Biochemist: Which surface of the target, a CreA family protein from Vibrio parahaemolyticus, does this nanobody cover?

Target: MIVLVKEKTSKDIKLNTLVDPEVPGVTCHVASIEADFSLADPSDSSISCRQTGEITPEMITKIDKSKSGEVVFKKSKSVFFKSMKIRRIYDPENQTLMYLSYSTKETSGSFKHSLSTVPLWGTKAYIQPTDAKIN

Starting binder: QVQLQESGGGLVQAGGSLRLSCAASGSIKNILLLDWDRQAPGKQRELVATILVGGFELYADSVKGRFTISRDNAKNTVYLQMNSLKPEDTAVYYCNATAREGGGGEKRYWGQGTQVTVSS

The two are predicted to dock like this:
């Protein structure tokens, strides 16, 4: 159940649905606070990502598998506000997509992050480990 | 289950350095990230630095260029090297880890904290 809470102080809780553009079988839901005319801290967000469609070997072949991964969503306001990013980082040992929501700027308030993961197990993209050598 | 033990806190003069250590034990292969947080008296706990299992590092703006998070996989230990310390860095520093749990969820585990005091 999603609850929208609206405050009289020009602050809104914003609920976004984001599909990973390189892995469209993954959908992320992001709750954040966004203000029309205030210096509200955009790093106040949470993320939940789930498989909502097929994840294919072609999709996983194309993504950045370096330690830094790649930004799949960025929201910036001004030089006085934090920018929010969502970064996908691939964990090859566990064959898992990691989605990190975080801020890169801080003018006031707290610095936070939120992590959600989507394992490839059970998808067409999962590669059977070498323990398949057990006879 | 993940167990975390911090060490390395103490009293240091402004401009000095300290290295905090966070030794991990238990189901450490399930760790997805490790954080250093801090809490000064009368203030909210704040995230200082993060290192992900793949090596991606994230820092609060207030510590960028002065603090470095690193990992020694052989010792299962994460470090926070704190240089150019300022009185405003005075806080209890907490290590915490987010680890994968059976059934597909994640759980956060906390250390007990270590005091860092920076005198002027």
């Amino acid at each position: 159940m999603i609850v929208l809470v609206k405050e009289k102080t020009s602050k809104d809780i914003k609920l976004n649905t984001l599909v990973d553009p390189e892995v469209p079988g993954v959908t992320c839901h992001v709750a954040s606070i966004e203000a029309d005319f205030s210096l509200a801290d955009p790093s106040d967000s949470s993320i939940s990502c789930r498989q909502t469609g097929e994840i294919t070997p072609e999709m996983i072949t194309k993504i950045d598998k370096s330690k830094s991964g790649e930004v799949v969503f960025k929201k910036s306001k001004s030089v006085f506000f934090k920018s929010m990013k969502i970064r996908r980082i691939y964990d090859p040992e566990n064959q898992t997509l990691m989605y990190l929501s975080y801020s890169t700027k801080e003018t006031s308030g707290s610095f936070k992050h939120s992590l959600s993961t989507v394992p490839l197990w059970g998808t067409k993209a999962y590669i059977q480990p070498t323990d398949a050598k057990i006879n | 289950q993940v167990q975390l033990q911090e060490s390395g806190g103490g009293l240091v003069q402004a401009g000095g350095s300290l290295r905090l250590s966070c030794a991990a034990s238990g189901s450490i292969k399930n760790i997805l990230l490790l954080d250093w947080d801090r809490q000064a008296p009368g203030k909210q706990r704040e995230l200082v630095a993060t290192i992900l299992v793949g090596g991606f590092e994230l820092y609060a703006d207030s510590v960028k260029g002065r603090f470095t998070i690193s990992r020694d996989n052989a010792k299962n230990t994460v470090y926070l090297q704190m240089n150019s310390l300022k009185p405003e860095d005075t806080a209890v520093y907490y290590c915490n880890a987010t680890a994968r749990e059976g059934g597909g969820g994640e759980k956060r585990y906390w250390g007990q904290g270590t005091q860092v005091t920076v005198s002027s």

Structural biologist: It covers a face of beta strands, including target Ile89, Met98, Leu100, His113 and Leu115, and the loops beside it. Numbering runs sequentially along each chain, not by an antibody scheme. All structures and outcomes here are computed rather than measured. Each design alters the best so far, the template.

Biochemist: Binder Arg100, in CDR3, lies against target Asn94 and hydrogen-bonds to it. Does Arg100 to Asp weaken binding?

Structural biologist: Yes, it is predicted to. Asp keeps no steady contact, probably being too short to reach Asn94, and contacts gained elsewhere don't compensate.

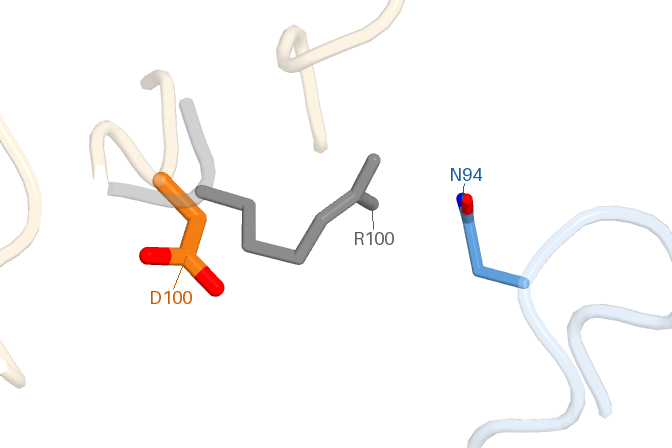
Binder Arg100 to Asp near target Asn94, with the old side chain gray, the new orange and target residues blue. Each close-up shows one of several predicted models, with close polar atoms joined by dashes; only those that persist from model to model count as bonds in the text.

Biochemist: In CDR2, Phe56 rests on target Ser68, Arg87, Ile89 and Leu100, while Tyr59 grazes target Phe111. Is binding better or worse with Phe56 to Leu plus Tyr59 to Met?

Structural biologist: Worse, as modelled. Leu keeps only Ser68 and Ile89, and Met has no lasting contact. Losing the broad ring may matter, but neither swap is isolated.

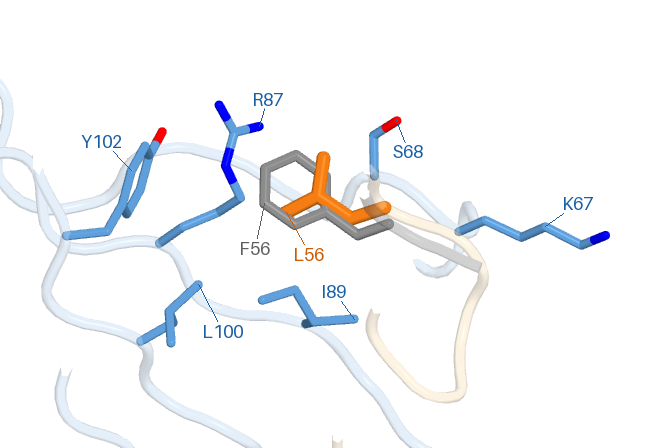
Binder Phe56 to Leu near target Ser68, Arg87, Ile89 and Leu100.

Biochemist: Binder Leu33 sits on target His113 and Leu115, Leu52 meets target Leu100, and Gly54 brushes target Lys67. Would you expect Leu33 to Ile, Leu52 to Tyr and Gly54 to Pro to destabilise the complex?

Structural biologist: Yes, a large loss is expected. No reliable binding arrangement emerges, so crowding or a strained CDR2 loop are only guesses.

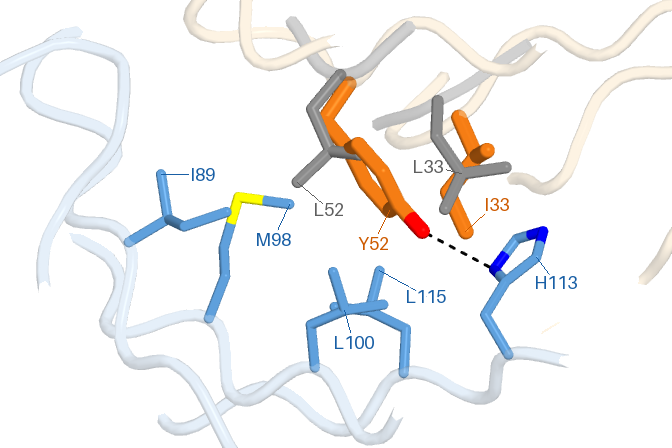
Binder Leu52 to Tyr and Leu33 to Ile near target Leu100, His113 and Leu115.

Biochemist: Binder Arg108 skims target His113. Does Arg108 to Thr weaken binding when joined by Leu33 to Phe, over that same histidine, and Arg100 to Asn, beside target Asn94?

Structural biologist: Yes, predicted binding falls sharply, and the binder's placement becomes uncertain. Phe might be too bulky, though any of the three could be responsible.

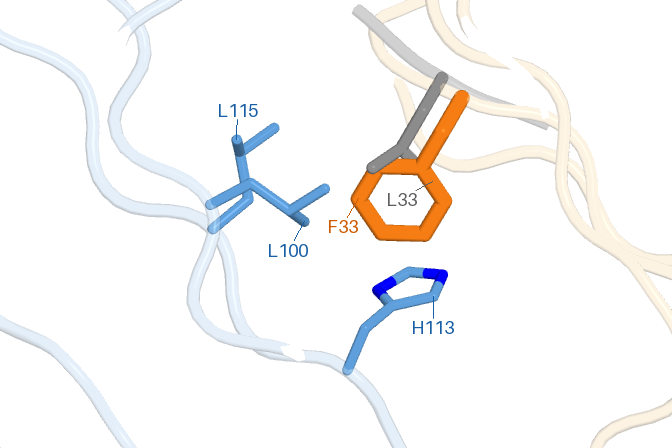
Binder Leu33 to Phe near target Leu100, His113 and Leu115.

Biochemist: Binder Leu58 nestles against target Tyr102 and Phe111. Tell me whether Leu58 to Asp leaves binding better or worse.

Structural biologist: Far worse in the prediction, with no dependable docking. Putting a charge against two aromatic rings probably sacrifices both hydrophobic contact and the carboxylate's hydration.

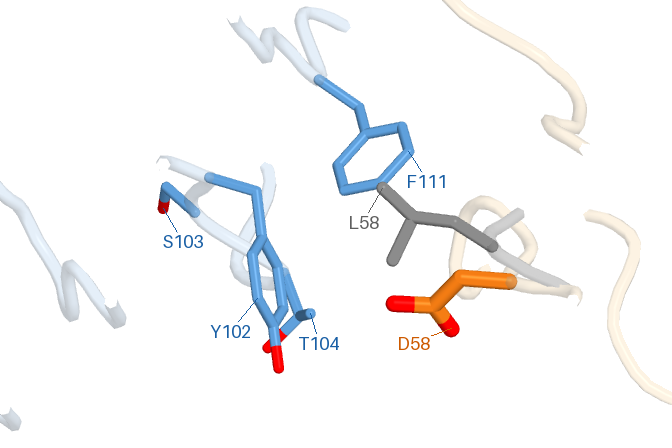
Binder Leu58 to Asp near target Tyr102 and Phe111.

Biochemist: Binder Val53 touches target Met98. Would Val53 to Arg destabilise the complex?

Structural biologist: No, predicted stability stays about the same. Arg forms salt bridges with target Asp91 and Glu93, but leaves Met98, and binder Glu106 loses its hydrogen bond to target Thr117. Gains and losses may cancel, and the template stands.

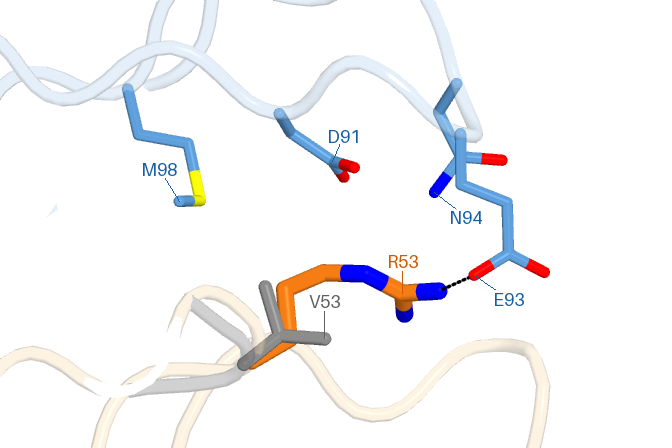
Binder Val53 to Arg near target Asp91, Glu93 and Met98.

Biochemist: Back at the binder's hydrogen bond to target Asn94, does Arg100 to Leu weaken binding?

Structural biologist: No, it is predicted to strengthen it, and this design becomes the template. Leu still lies against Asn94, while binder Leu32 gains target Met98, Val53 gains target Asp91, and Glu106 bonds to target Thr117's backbone. A snug fit seems to matter more here than arginine's hydrogen bond.

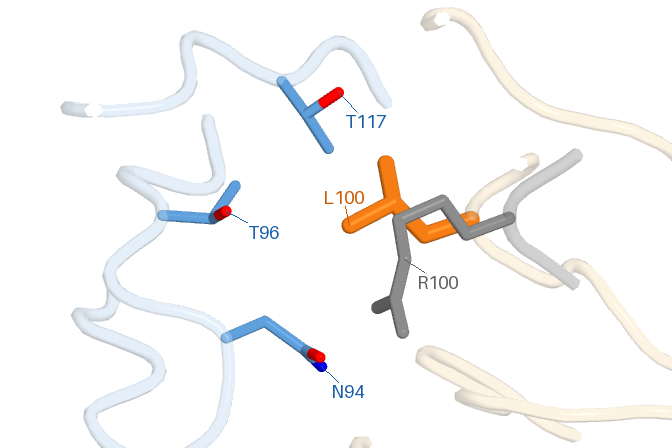
Binder Arg100 to Leu near target Asn94, Thr96 and Thr117.

Biochemist: Binder Tyr59 only just reaches target Phe111. Is Tyr59 to Trp better or worse?

Structural biologist: Neither; computed binding looks about equal, so Tyr stays. Trp hardly reaches Phe111 either, and binder Ala60 loses contact with it. The position looks peripheral.

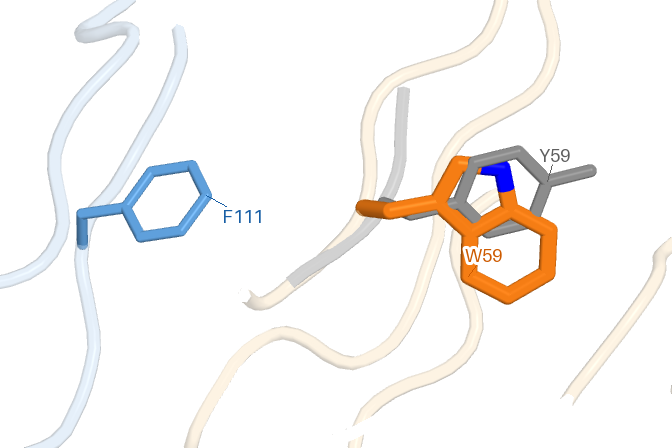
Binder Tyr59 to Trp near target Phe111.

Biochemist: Binder Gly55 lightly touches target Lys67. Would you expect Gly55 to Tyr to destabilise the complex?

Structural biologist: Yes, the modelled complex is greatly destabilised. Tyr meets target Lys67, Ile89 and Met98 and hydrogen-bonds to target Tyr90's backbone. However, binder Leu52 loses target Leu100, and Val53 loses target Asp91 and Met98, so the ring apparently displaces its neighbours.

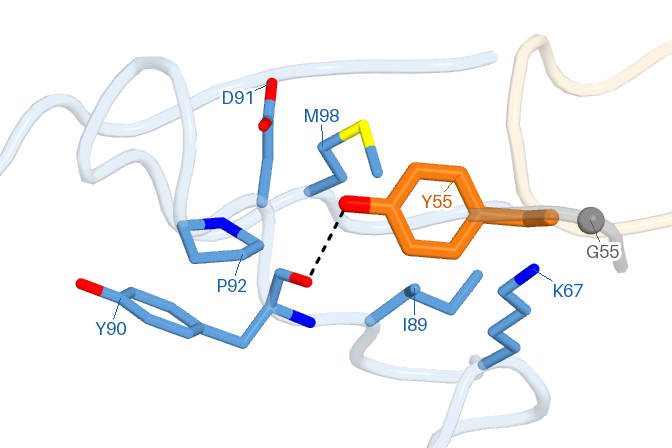
Binder Gly55 to Tyr near target Lys67, Ile89, Tyr90 and Met98.

Biochemist: In CDR1, Asn30 touches target Asn94, and Leu33 covers target His113 and Leu115. Does Asn30 to Arg with Leu33 to Met weaken binding?

Structural biologist: No, predicted binding strengthens, and both enter the template. Arg adds a hydrogen bond to Asn94, while Met keeps leucine's partners. Longer reach or a more flexible fit could explain it, but the two can't be separated.

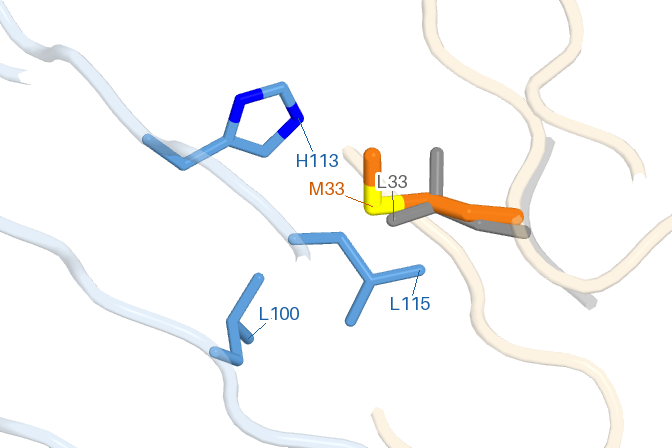
Binder Leu33 to Met near target Leu100, His113 and Leu115.

Biochemist: Binder Val53 contacts target Asp91 and Met98, Leu58 target Tyr102 and Phe111, and binder Leu100 target Asn94. Tell me how binding fares with Val53 to Gly, Leu58 to Ser and Leu100 to Gly.

Structural biologist: Far worse, as computed, with no trustworthy placement. Removing three hydrophobic side chains probably strips away too much contact.

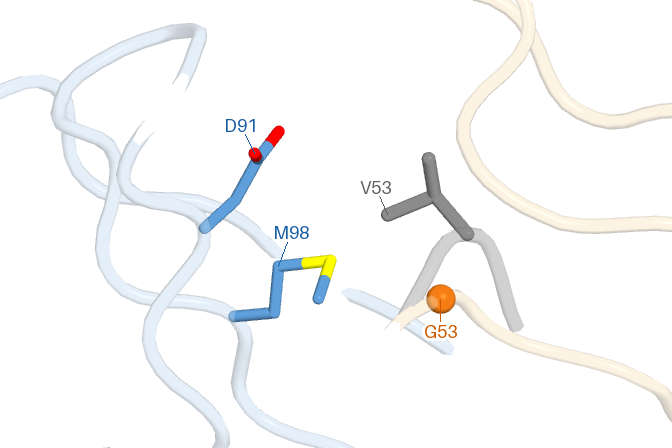
Binder Val53 to Gly, overlaid on the template's pose, near target Asp91 and Met98.

Biochemist: Would Val53 to Thr alone, against target Asp91 and Met98, destabilise the complex?

Structural biologist: No, stability is expected to stay level, and the template is unchanged. Thr keeps both partners, presumably because it shares valine's branched shape.

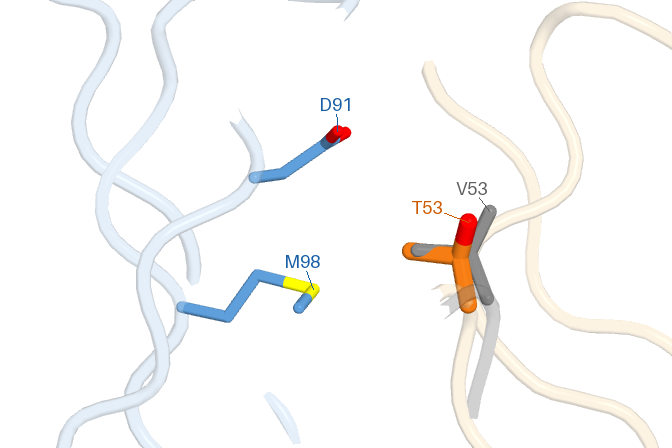
Binder Val53 to Thr near target Asp91 and Met98.

Biochemist: Binder Leu32 rests on target Met98 and Leu115, sharing Met98 with Val53. Does Leu32 to Tyr with Val53 to His weaken binding?

Structural biologist: Yes, the predicted loss is large. There is no credible arrangement to inspect, but two new rings may overcrowd Met98.

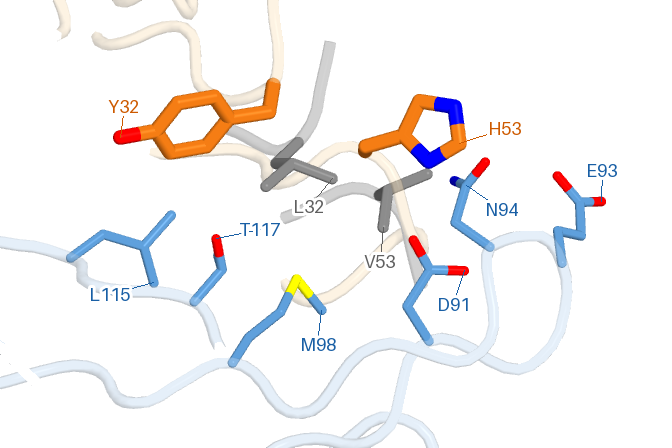
Binder Leu32 to Tyr and Val53 to His near target Asp91, Met98 and Leu115.

Biochemist: Binder Glu106 touches target Ser116 and hydrogen-bonds to target Thr117. Is binding better or worse with Glu106 to Leu, plus Leu32 to Thr and Phe56 to Asn over the hydrophobic strands?

Structural biologist: Far worse by prediction, with the binder's position unresolved. Smaller polar residues probably cover those strands poorly, though no single swap can be blamed.

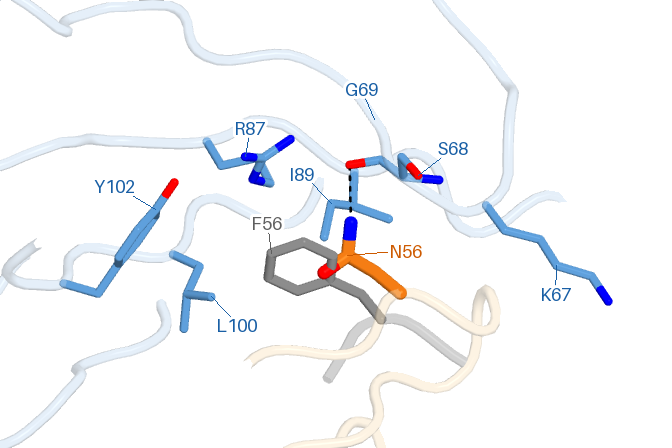
Binder Phe56 to Asn near target Ser68, Arg87, Ile89 and Leu100.

Biochemist: Binder Lys107 has no consistent target partner. Would Lys107 to Arg destabilise the complex?

Structural biologist: No, modelled stability is about the same, so Lys stays. Arg keeps the charge and finds no partner either, which likely explains it.

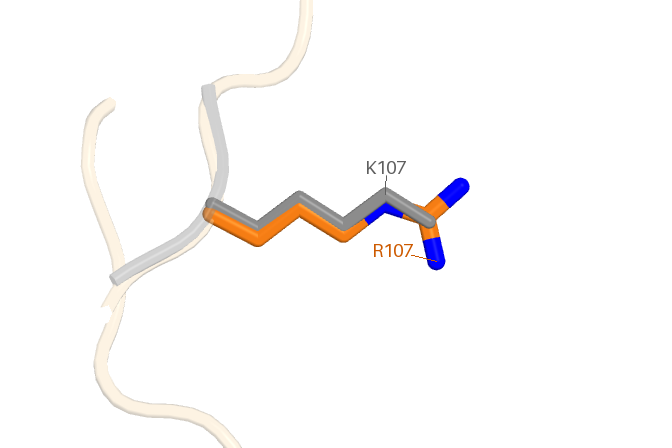
Binder Lys107 to Arg, with no target residue close enough to draw.

Biochemist: Binder Leu52 leans on target Leu100, and Gly54 grazes target Lys67. Does Leu52 to Phe with Gly54 to Asp weaken binding?

Structural biologist: Yes, computed binding drops steeply, leaving no reliable contacts to read. Both designs with a ring at 52 fare badly, suggesting limited room, but both also change 54.

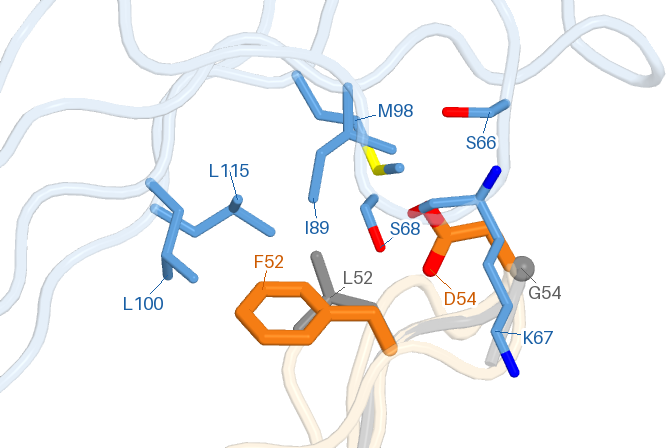
Binder Leu52 to Phe and Gly54 to Asp, overlaid on the template's pose, near target Lys67, Ile89 and Leu100.

Biochemist: Take Val53 to Thr by target Asp91 and Met98, Gly54 to Thr by target Lys67, and Glu106 to Ile at the hydrogen bonds to target Thr117. Better or worse?

Structural biologist: Better, as predicted, and all three join the template. Thr54 hydrogen-bonds to Lys67's backbone and touches Lys67 and target Ile89, which binder Leu52 now reaches too. Thr53 keeps only Asp91, and Ile106 merely skims target Leu115 and Thr117. Thr54's contacts are a plausible cause, but that swap never appears alone.

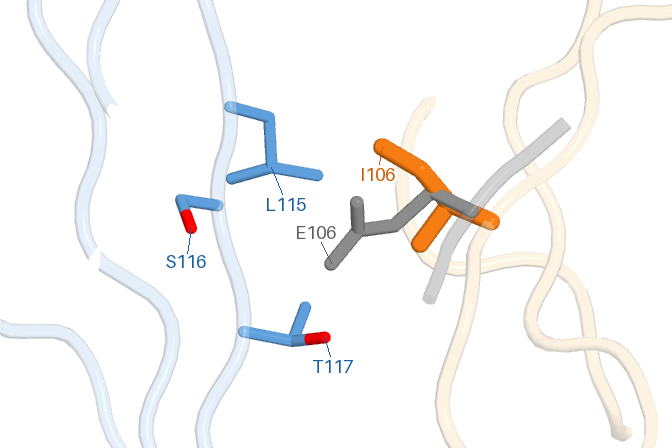
Binder Glu106 to Ile near target Leu115, Ser116 and Thr117.

Biochemist: Binder Arg108 brushes target His113. Would you expect Arg108 to Lys to destabilise the complex?

Structural biologist: No, predicted stability holds, and Arg stays. Lys offers the same charge and glancing contact, so probably little changes.

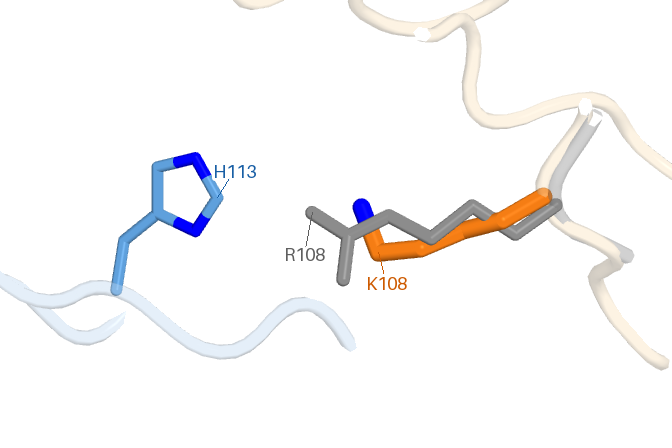
Binder Arg108 to Lys near target His113.

Biochemist: Which design is best overall?

Structural biologist: The one carrying Asn30 to Arg, Leu33 to Met, Val53 to Thr, Gly54 to Thr, Arg100 to Leu and Glu106 to Ile. It is predicted to bind far better than the start, with a confidently modelled interface.

Final binder: QVQLQESGGGLVQAGGSLRLSCAASGSIKRILMLDWDRQAPGKQRELVATILTTGFELYADSVKGRFTISRDNAKNTVYLQMNSLKPEDTAVYYCNATALEGGGGIKRYWGQGTQVTVSS

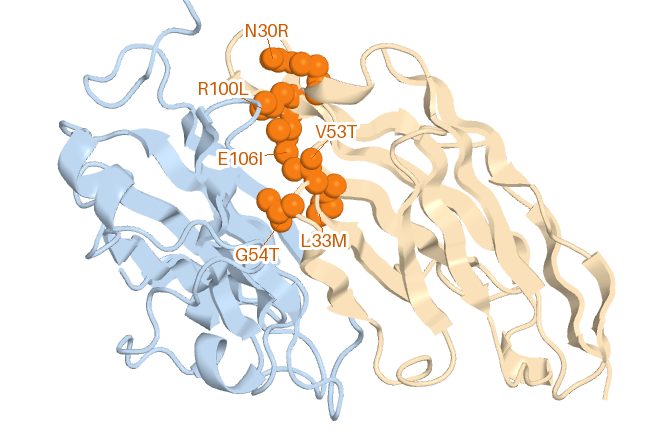
The final complex, target pale blue and binder pale orange, with side chains that differ from the start as orange spheres.

Biochemist: So what does this target want from a binder?

Structural biologist: The predictions favor a hydrophobic centre. Binder Leu32 and Met33 cover target Met98, His113 and Leu115; Leu52 and aromatic Phe56 cover target Ile89 and Leu100; and Leu47 and Leu58 meet target Phe111. Binder Asp35 and Thr50, never varied, hydrogen-bond to target His113.

Around that centre, they favor leucine at binder 100 and, as parts of combined swaps, hydrogen-bonding Arg30 and Thr54. Binder position 53 accepts Val, Thr or Arg, and conservative swaps at 59, 107 and 108 change little. They disfavor Asp at binder 58 or 100, Tyr at 55 and, less certainly, rings at 32, 33 or 52 or a smaller residue at 56. Avoid adding contacts at the expense of that central packing.